# Side-chain changes in a nanobody against an archaeal sulfur carrier protein

The modelled nanobody covered an exposed β-strand and the adjoining helices and loops of its target, the molybdopterin synthase sulfur carrier subunit from Archaea. This surface mixed hydrophobic side chains with charged ones. All structures were predicted, and every outcome was computed from them rather than measured.

Target sequence: MDFQVHCESAVSGPDRSERRAIIVRVLFFGPLAESLGERQVEIPLEFGTTIAQLIERLGLDDFVSGGLRVAIDGNLVNEFDSAIKDSSELAFLPPVSGG

Starting nanobody: QVQLVESGGGLVQAGGSLRLSCAASGNIYKLNEMGWYRQTPGSQRELVATIFGWLTDRAGNTNYVDSVKGRFTISGDNAKNTVYLQMSSLKPEDTAVYYCNLILFGATPEEAGNYWGQGTQVTVSS

Here is the predicted structure of the unmutated complex.
């Protein structure tokens, strides 16, 4: 039995650098979902990416000024400088008016 | 499958200009971030500029490292699936290998991805 004589296949795929990619699920609610055109996406991030960095990359600074809330795996987060873990689910919750 | 094709690097005198191009081939999800990073020997790859949402109805959200603000402009051409970095007022400290990056969002983890070009050398002589 000899499997070594088969042709090699080249497969393009995500970066496998030492910084390791993570994949997170992000949920967008209300006017945020309308602005981005999606309610749920899977986002590849570099290991060590913080919530604040993700917010900046997605251009959500105006929502933060307006009181954007974030939950990770259903738990509200008070600080945005935490690193995001692989396979986390982040919910981006715009503020309720009239508060 | 996604491939990135970079072009536009080279040798230029200080004060000069170059335009880098990165064309993405394949089926690109509309929500993505493309950008440019640069690296000198012995250092970590650093962010230069990014653009998010350039294939949507938005104008695109751009971000720049402070050292290039006012000199470099990132833009997208969605008809060509191409992102450009216009570099003006180049300085010797801008000398580096510049890498194109695509962070592709997806409906599933298998569709999402992080892709890098092979890099293009930019050399700015004094």

Residues are numbered sequentially along each chain, not by an antibody scheme. Initially, the binder's CDR3 lay along target residues Val41 to Pro44, its CDR1 met Glu38 and Arg57, and its CDR2 reached Ser35, Leu36 and Leu58. Each round altered the running best, at first the starting design, and was compared with it.

## Round 1: F105I and T108S

Together, the CDR3 changes F105I and T108S were predicted to destabilize the complex. Binder Phe105 had rested against the target's hydrophobic Val41, Ile43 and Leu58, while Thr108 only grazed target Glu42. The variant could not be placed reliably and was dropped. Isoleucine may have covered the patch less well than a flat ring, although neither change was tested alone.

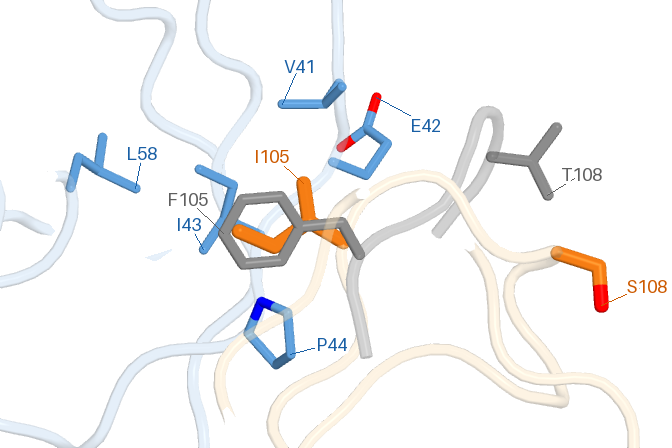
F105I and T108S are shown near target Val41, Glu42, Ile43 and Leu58, with the variant laid onto the earlier pose, old side chains gray, new ones orange and target residues blue. These views use one predicted model apiece and draw its polar contacts as dashes; the text counts only contacts that most of the models share.

## Round 2: Y29F and F105I

Pairing Y29F in CDR1 with F105I gave a predicted destabilization of the complex. Binder Tyr29 had leaned against target Glu38 and hydrogen-bonded to it, and phenylalanine lacks the hydroxyl suited to a carboxylate partner. The ring at binder position 105 was also gone, so either loss could have mattered. No dependable pose emerged, and the starting design remained the running best.

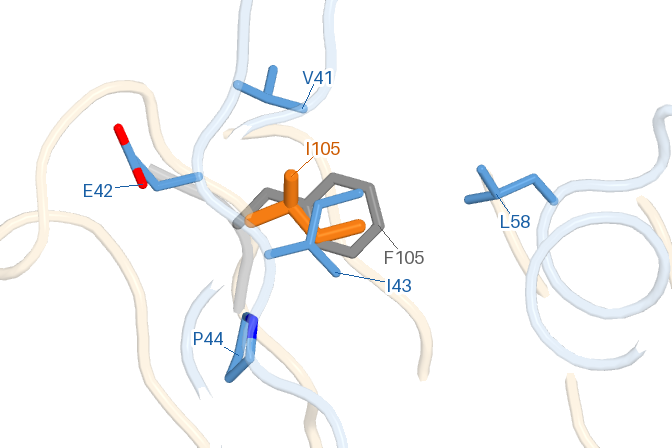
F105I is shown beside target Val41, Ile43 and Leu58, with the variant laid onto the earlier pose.

## Round 3: Y29F and L104F

The combination of Y29F and L104F was predicted to destabilize the complex. Binder Leu104, in CDR3, had made only marginal contact with target Pro44. Phe105 was intact this time, yet the placement was still uncertain. Loss of the tyrosine hydroxyl was a plausible cause, but added bulk at position 104 could not be excluded. Neither change was kept.

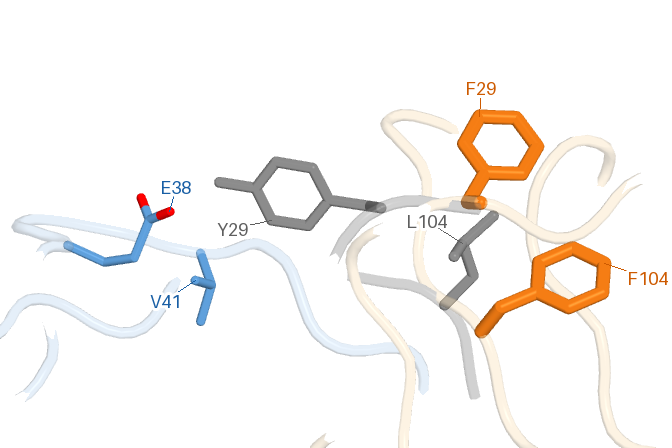
Y29F and L104F are shown with target Glu38 and Val41.

## Round 4: I103N

On its own, the CDR3 change I103N was predicted to stabilize the complex. Binder Ile103 had offered target Pro44 only nonpolar contact. In a shifted pose, asparagine kept contact with the proline and added a hydrogen bond to its backbone. An amide of similar size probably suited this spot because it could satisfy an exposed backbone group. The variant became the running best.

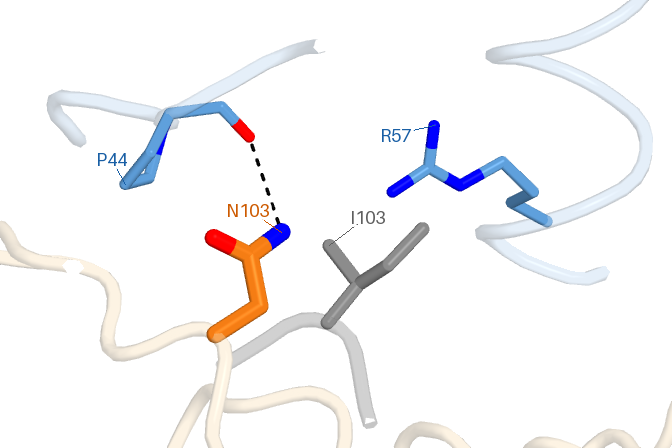
I103N is shown with target Pro44 and Arg57.

## Round 5: D57G

A large destabilization of the complex was predicted for D57G in CDR2. Binder Asp57 had no persistent contact with the target, so the contacts did not explain the result. Glycine allows more backbone freedom, which might have mattered in this particular design. The variant had no trustworthy pose and was set aside.

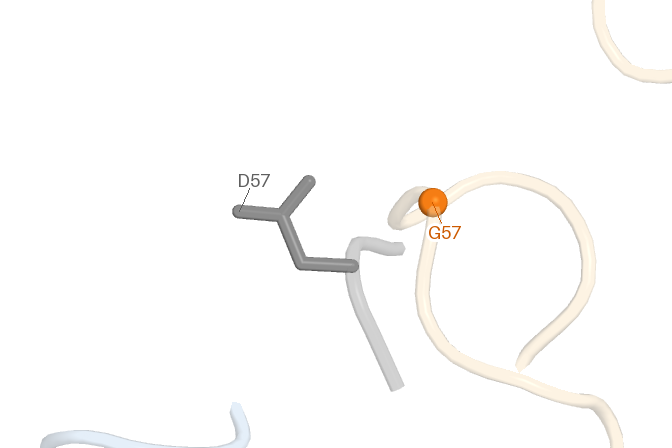
D57G is shown with the variant laid onto the earlier pose and no target residue close enough to be drawn.

## Round 6: R58G and A107P

R58G in CDR2, made with A107P in CDR3, was predicted to destabilize the complex severely. Binder Arg58 had touched target Leu36 and formed hydrogen bonds with Ser35 and the Gly59 backbone, whereas Ala107 only brushed target Glu42. Glycine removed a long hydrogen-bond donor, and proline restricted the backbone next to the strand-pairing Gly106. Either could have accounted for the unresolved pose, and both were discarded.

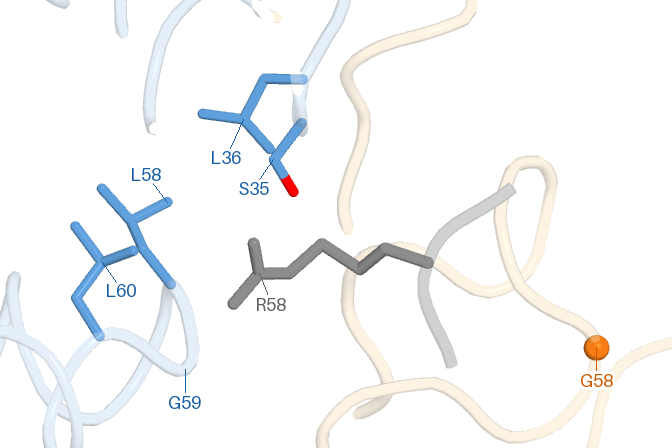
R58G is shown near target Ser35, Leu36 and Gly59, with the variant laid onto the earlier pose.

## Round 7: A112L

The CDR3 change A112L was predicted to destabilize the complex. Binder Ala112 had sat against target Glu42 and Pro44. Leucine kept those contacts and reached target Ile23, while binder Leu31 gained contact with target Val41. However, the pose moved, and binder Asn103 lost both its hydrogen bond and its packing with Pro44. The larger side chain apparently displaced more useful interactions than it added, so alanine stayed.

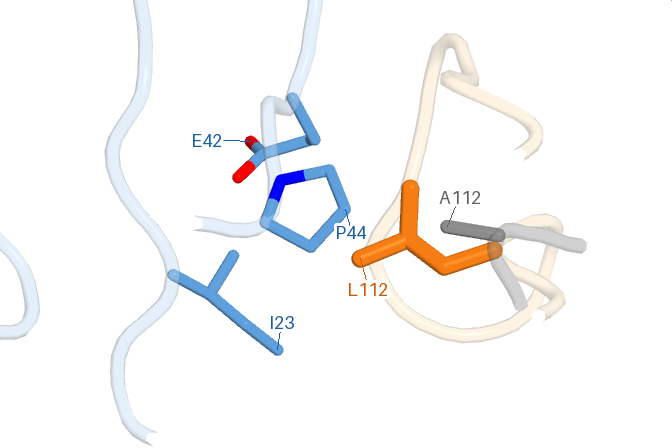
A112L is shown with target Ile23, Glu42 and Pro44, with the old binder laid onto the new pose.

## Round 8: N103F

With N103F, the complex was predicted to be far less stable. Phenylalanine could not replace the hydrogen bond from binder Asn103 to the backbone of target Pro44, and no convincing pose was obtained. Since isoleucine had also ranked below asparagine, this position seemed to favor a compact polar group over hydrophobic bulk. Asn103 was retained.

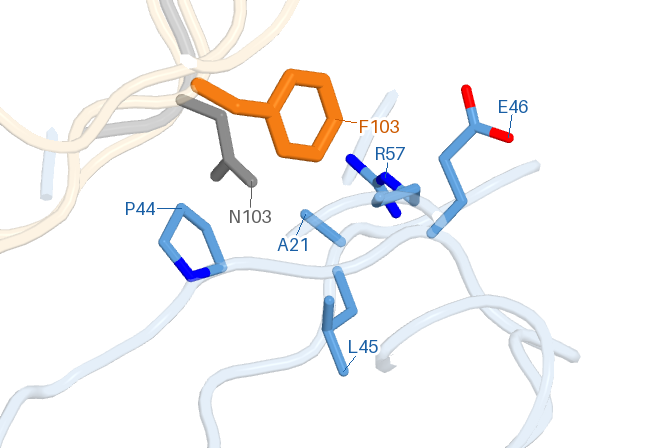
N103F is shown among target Ala21, Pro44, Leu45, Glu46 and Arg57.

## Round 9: T108K and P109R

The adjacent CDR3 changes T108K and P109R were predicted to stabilize the complex. Binder Pro109 had contacted only target Glu42. In a shifted pose, arginine lay against Glu42 and Ile23, hydrogen-bonded to Ser87 and the Ile23 backbone, and formed a salt bridge with Asp86, all on the target. Lys108, like the threonine before it, hardly met Glu42. The contacts pointed to the arginine, but this round did not separate the changes, and both entered the running best.

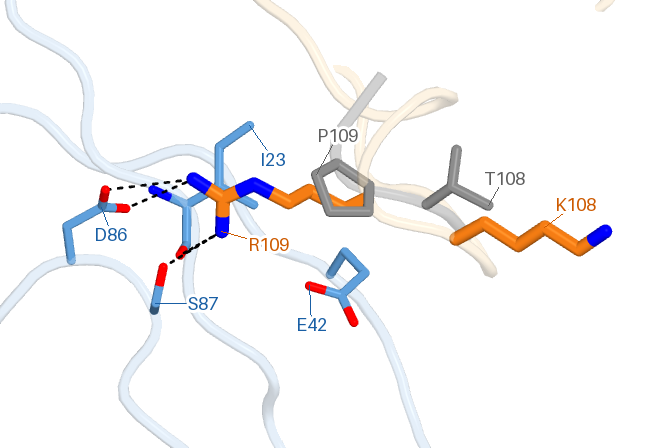
P109R and T108K are shown with target Ile23, Glu42, Asp86 and Ser87.

## Round 10: F105Y and G106L

Introducing F105Y with G106L was predicted to destabilize the complex greatly. Binder Phe105 had by now settled against target Ile43, Pro44 and Leu58, and Gly106 shared a backbone-to-backbone hydrogen bond with target Glu42. Tyrosine may have pushed a hydroxyl into nonpolar surroundings, or leucine may have crowded the close approach of the two backbones. The variant had no reliable placement and was not kept.

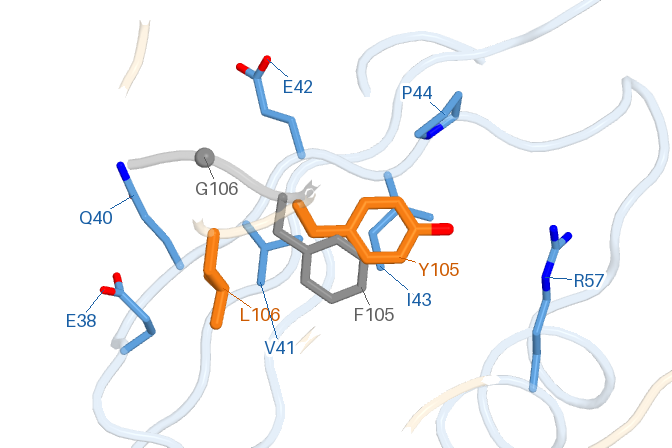
F105Y and G106L are shown along target Gln40 to Pro44, with Glu38 and Arg57 nearby.

## Round 11: R109P

Reverting a single position with R109P was predicted to destabilize the complex. The pose shifted, and proline again contacted only target Glu42, giving up the interactions with Ile23, Asp86 and Ser87. Because binder Lys108 was still present, this comparison isolated the benefit of Arg109, which was kept. Its length and positive, hydrogen-bonding tip probably suited the acidic and polar target loop.

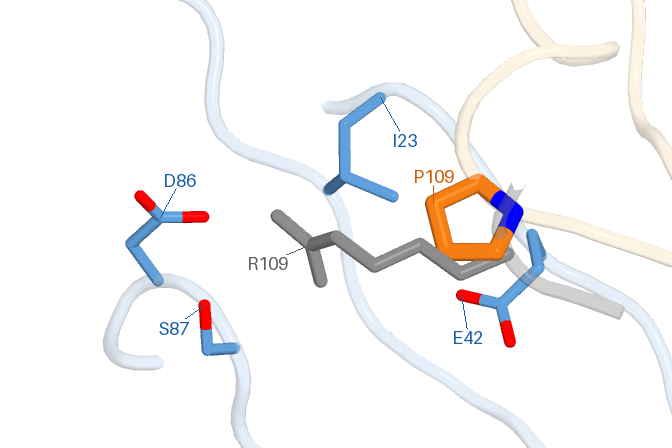
R109P is shown with target Ile23, Glu42, Asp86 and Ser87.

## Round 12: E33W

For E33W in CDR1, the prediction was a strongly destabilized complex. Binder Glu33 had formed a salt bridge with target Arg57, on a helix. Tryptophan removed the complementary charge and added a large ring, and either could explain why the variant found no dependable pose. The running best kept its glutamate.

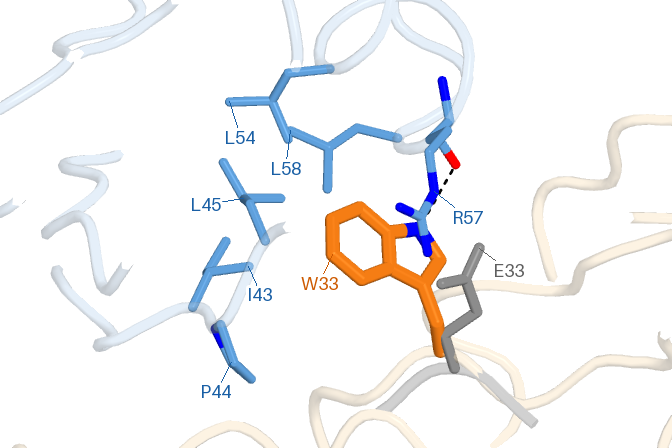
E33W is shown near target Ile43, Pro44, Leu54, Arg57 and Leu58.

## Round 13: N114E

The CDR3 change N114E was predicted to leave the stability of the complex about the same. Binder Asn114 had only skimmed target Pro44. Glutamate lay against target Arg20, forming a salt bridge with it and a hydrogen bond to its backbone. These additions brought no evident gain, perhaps because exposed charged groups interact nearly as well with water. The change was not carried forward.

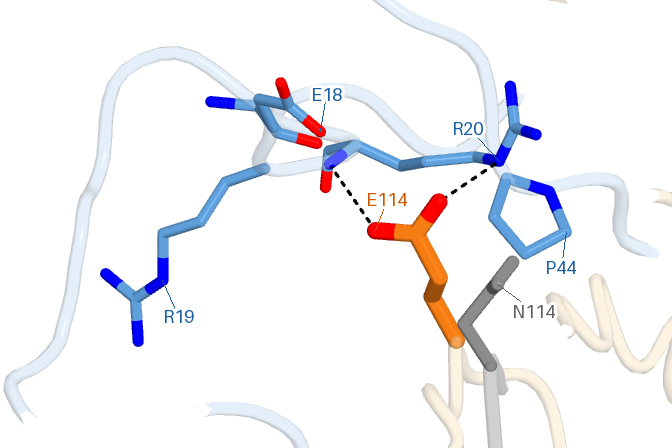
N114E is shown with target Glu18, Arg19, Arg20 and Pro44.

## Round 14: L104R and K108T

Taken together, L104R and K108T were predicted to stabilize the complex. Before and after, binder position 104 scarcely reached target Pro44, and position 108 scarcely reached target Glu42. Elsewhere, binder Tyr29 lost its packing against target Glu38. The contacts therefore did not explain the gain, and neither change could be credited alone. The variant became the running best, with Arg104 added and the original Thr108 restored.

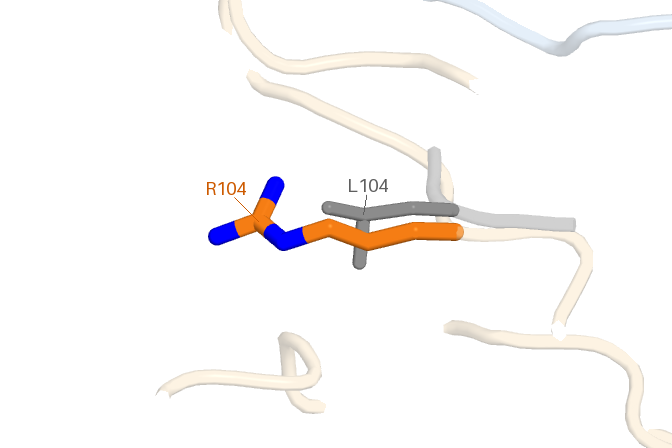
L104R is shown, with no target residue close enough to be drawn.

## Round 15: R104I and A112I

R104I combined with A112I was predicted to destabilize the complex substantially. Binder position 104 remained peripheral. Ile112 kept contact with target Glu42 and Pro44 and reached Ile23, but lacked the backbone hydrogen bond that Ala112 had made with target Arg16. As the pose shifted, binder Tyr29 regained packing with target Glu38, but Asn103 lost packing with Pro44 and Arg109 lost its salt bridge with Asp86. The resemblance to A112L suggested crowding at position 112, although R104I may have contributed. Both were dropped.

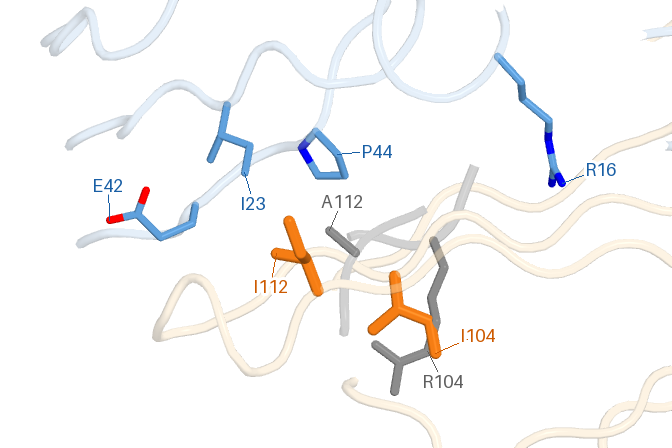
A112I and R104I are shown with target Arg16, Ile23, Glu42 and Pro44.

## Round 16: D57G

Applied to the updated running best, D57G was predicted to leave the complex about as stable as before. Neither aspartate nor glycine made lasting contact with the target, although binder Arg58 gained a hydrogen bond to the backbone of target Ser35. The contrast with round 5 suggested that the effect depended on the rest of the binder, which had since acquired Arg104 and Arg109. The change was not adopted.

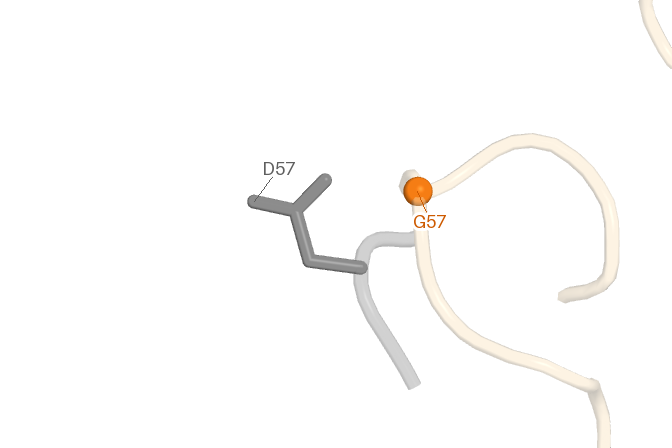
D57G is shown, with no target residue near enough to appear.

## The resulting design

The best design overall came from round 14 and differed from the start by I103N, L104R and P109R. Its complex was predicted to be far more stable than the starting one, and its interface was modelled with confidence.

Final nanobody: QVQLVESGGGLVQAGGSLRLSCAASGNIYKLNEMGWYRQTPGSQRELVATIFGWLTDRAGNTNYVDSVKGRFTISGDNAKNTVYLQMSSLKPEDTAVYYCNLNRFGATREEAGNYWGQGTQVTVSS

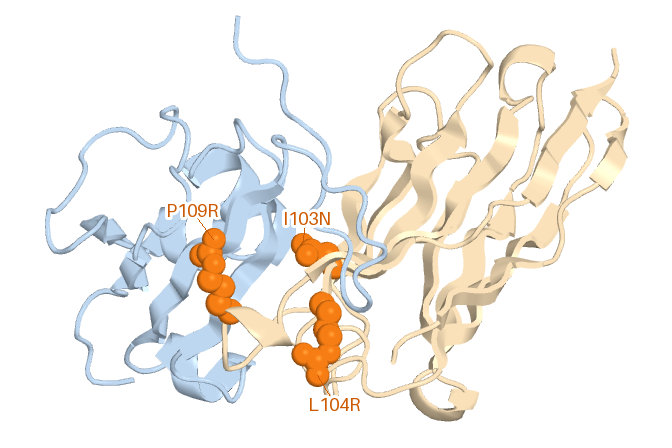
The whole final complex is shown with the target pale blue, the binder pale orange and the side chains that differ from the start as orange spheres.

## What the predictions favored on this target

The predictions favored a CDR3 held closely against the target's strand. The best-supported choices were a compact amide at binder position 103, to hydrogen-bond with the backbone of target Pro44, and arginine at 109, to reach target Ile23, Asp86 and Ser87. Small Ala112 left room for both, and the binder backbone at 109, 110 and 112 hydrogen-bonded to target Arg16.

Binder Phe105 covered target Val41, Ile43 and Leu58, while Gly106 paired with the Glu42 backbone. Both appeared worth keeping, although they were only altered alongside other changes. Outside CDR3, the models favored acidic Glu33 opposite target Arg57 and, less certainly, hydroxyl-bearing Tyr29 opposite target Glu38. Binder Phe52, against target Leu36 and Leu58, and Asn61, bonded to the backbone of target Glu56 and Arg57, also contributed contacts but were never varied.

The predictions argued against hydrophobic bulk at binder positions 33, 103 and 112 and against proline at 109. Glycine at binder position 57 was at best neutral, as was an added salt bridge from position 114. Extra contacts were most useful when the existing fit along the strand was preserved.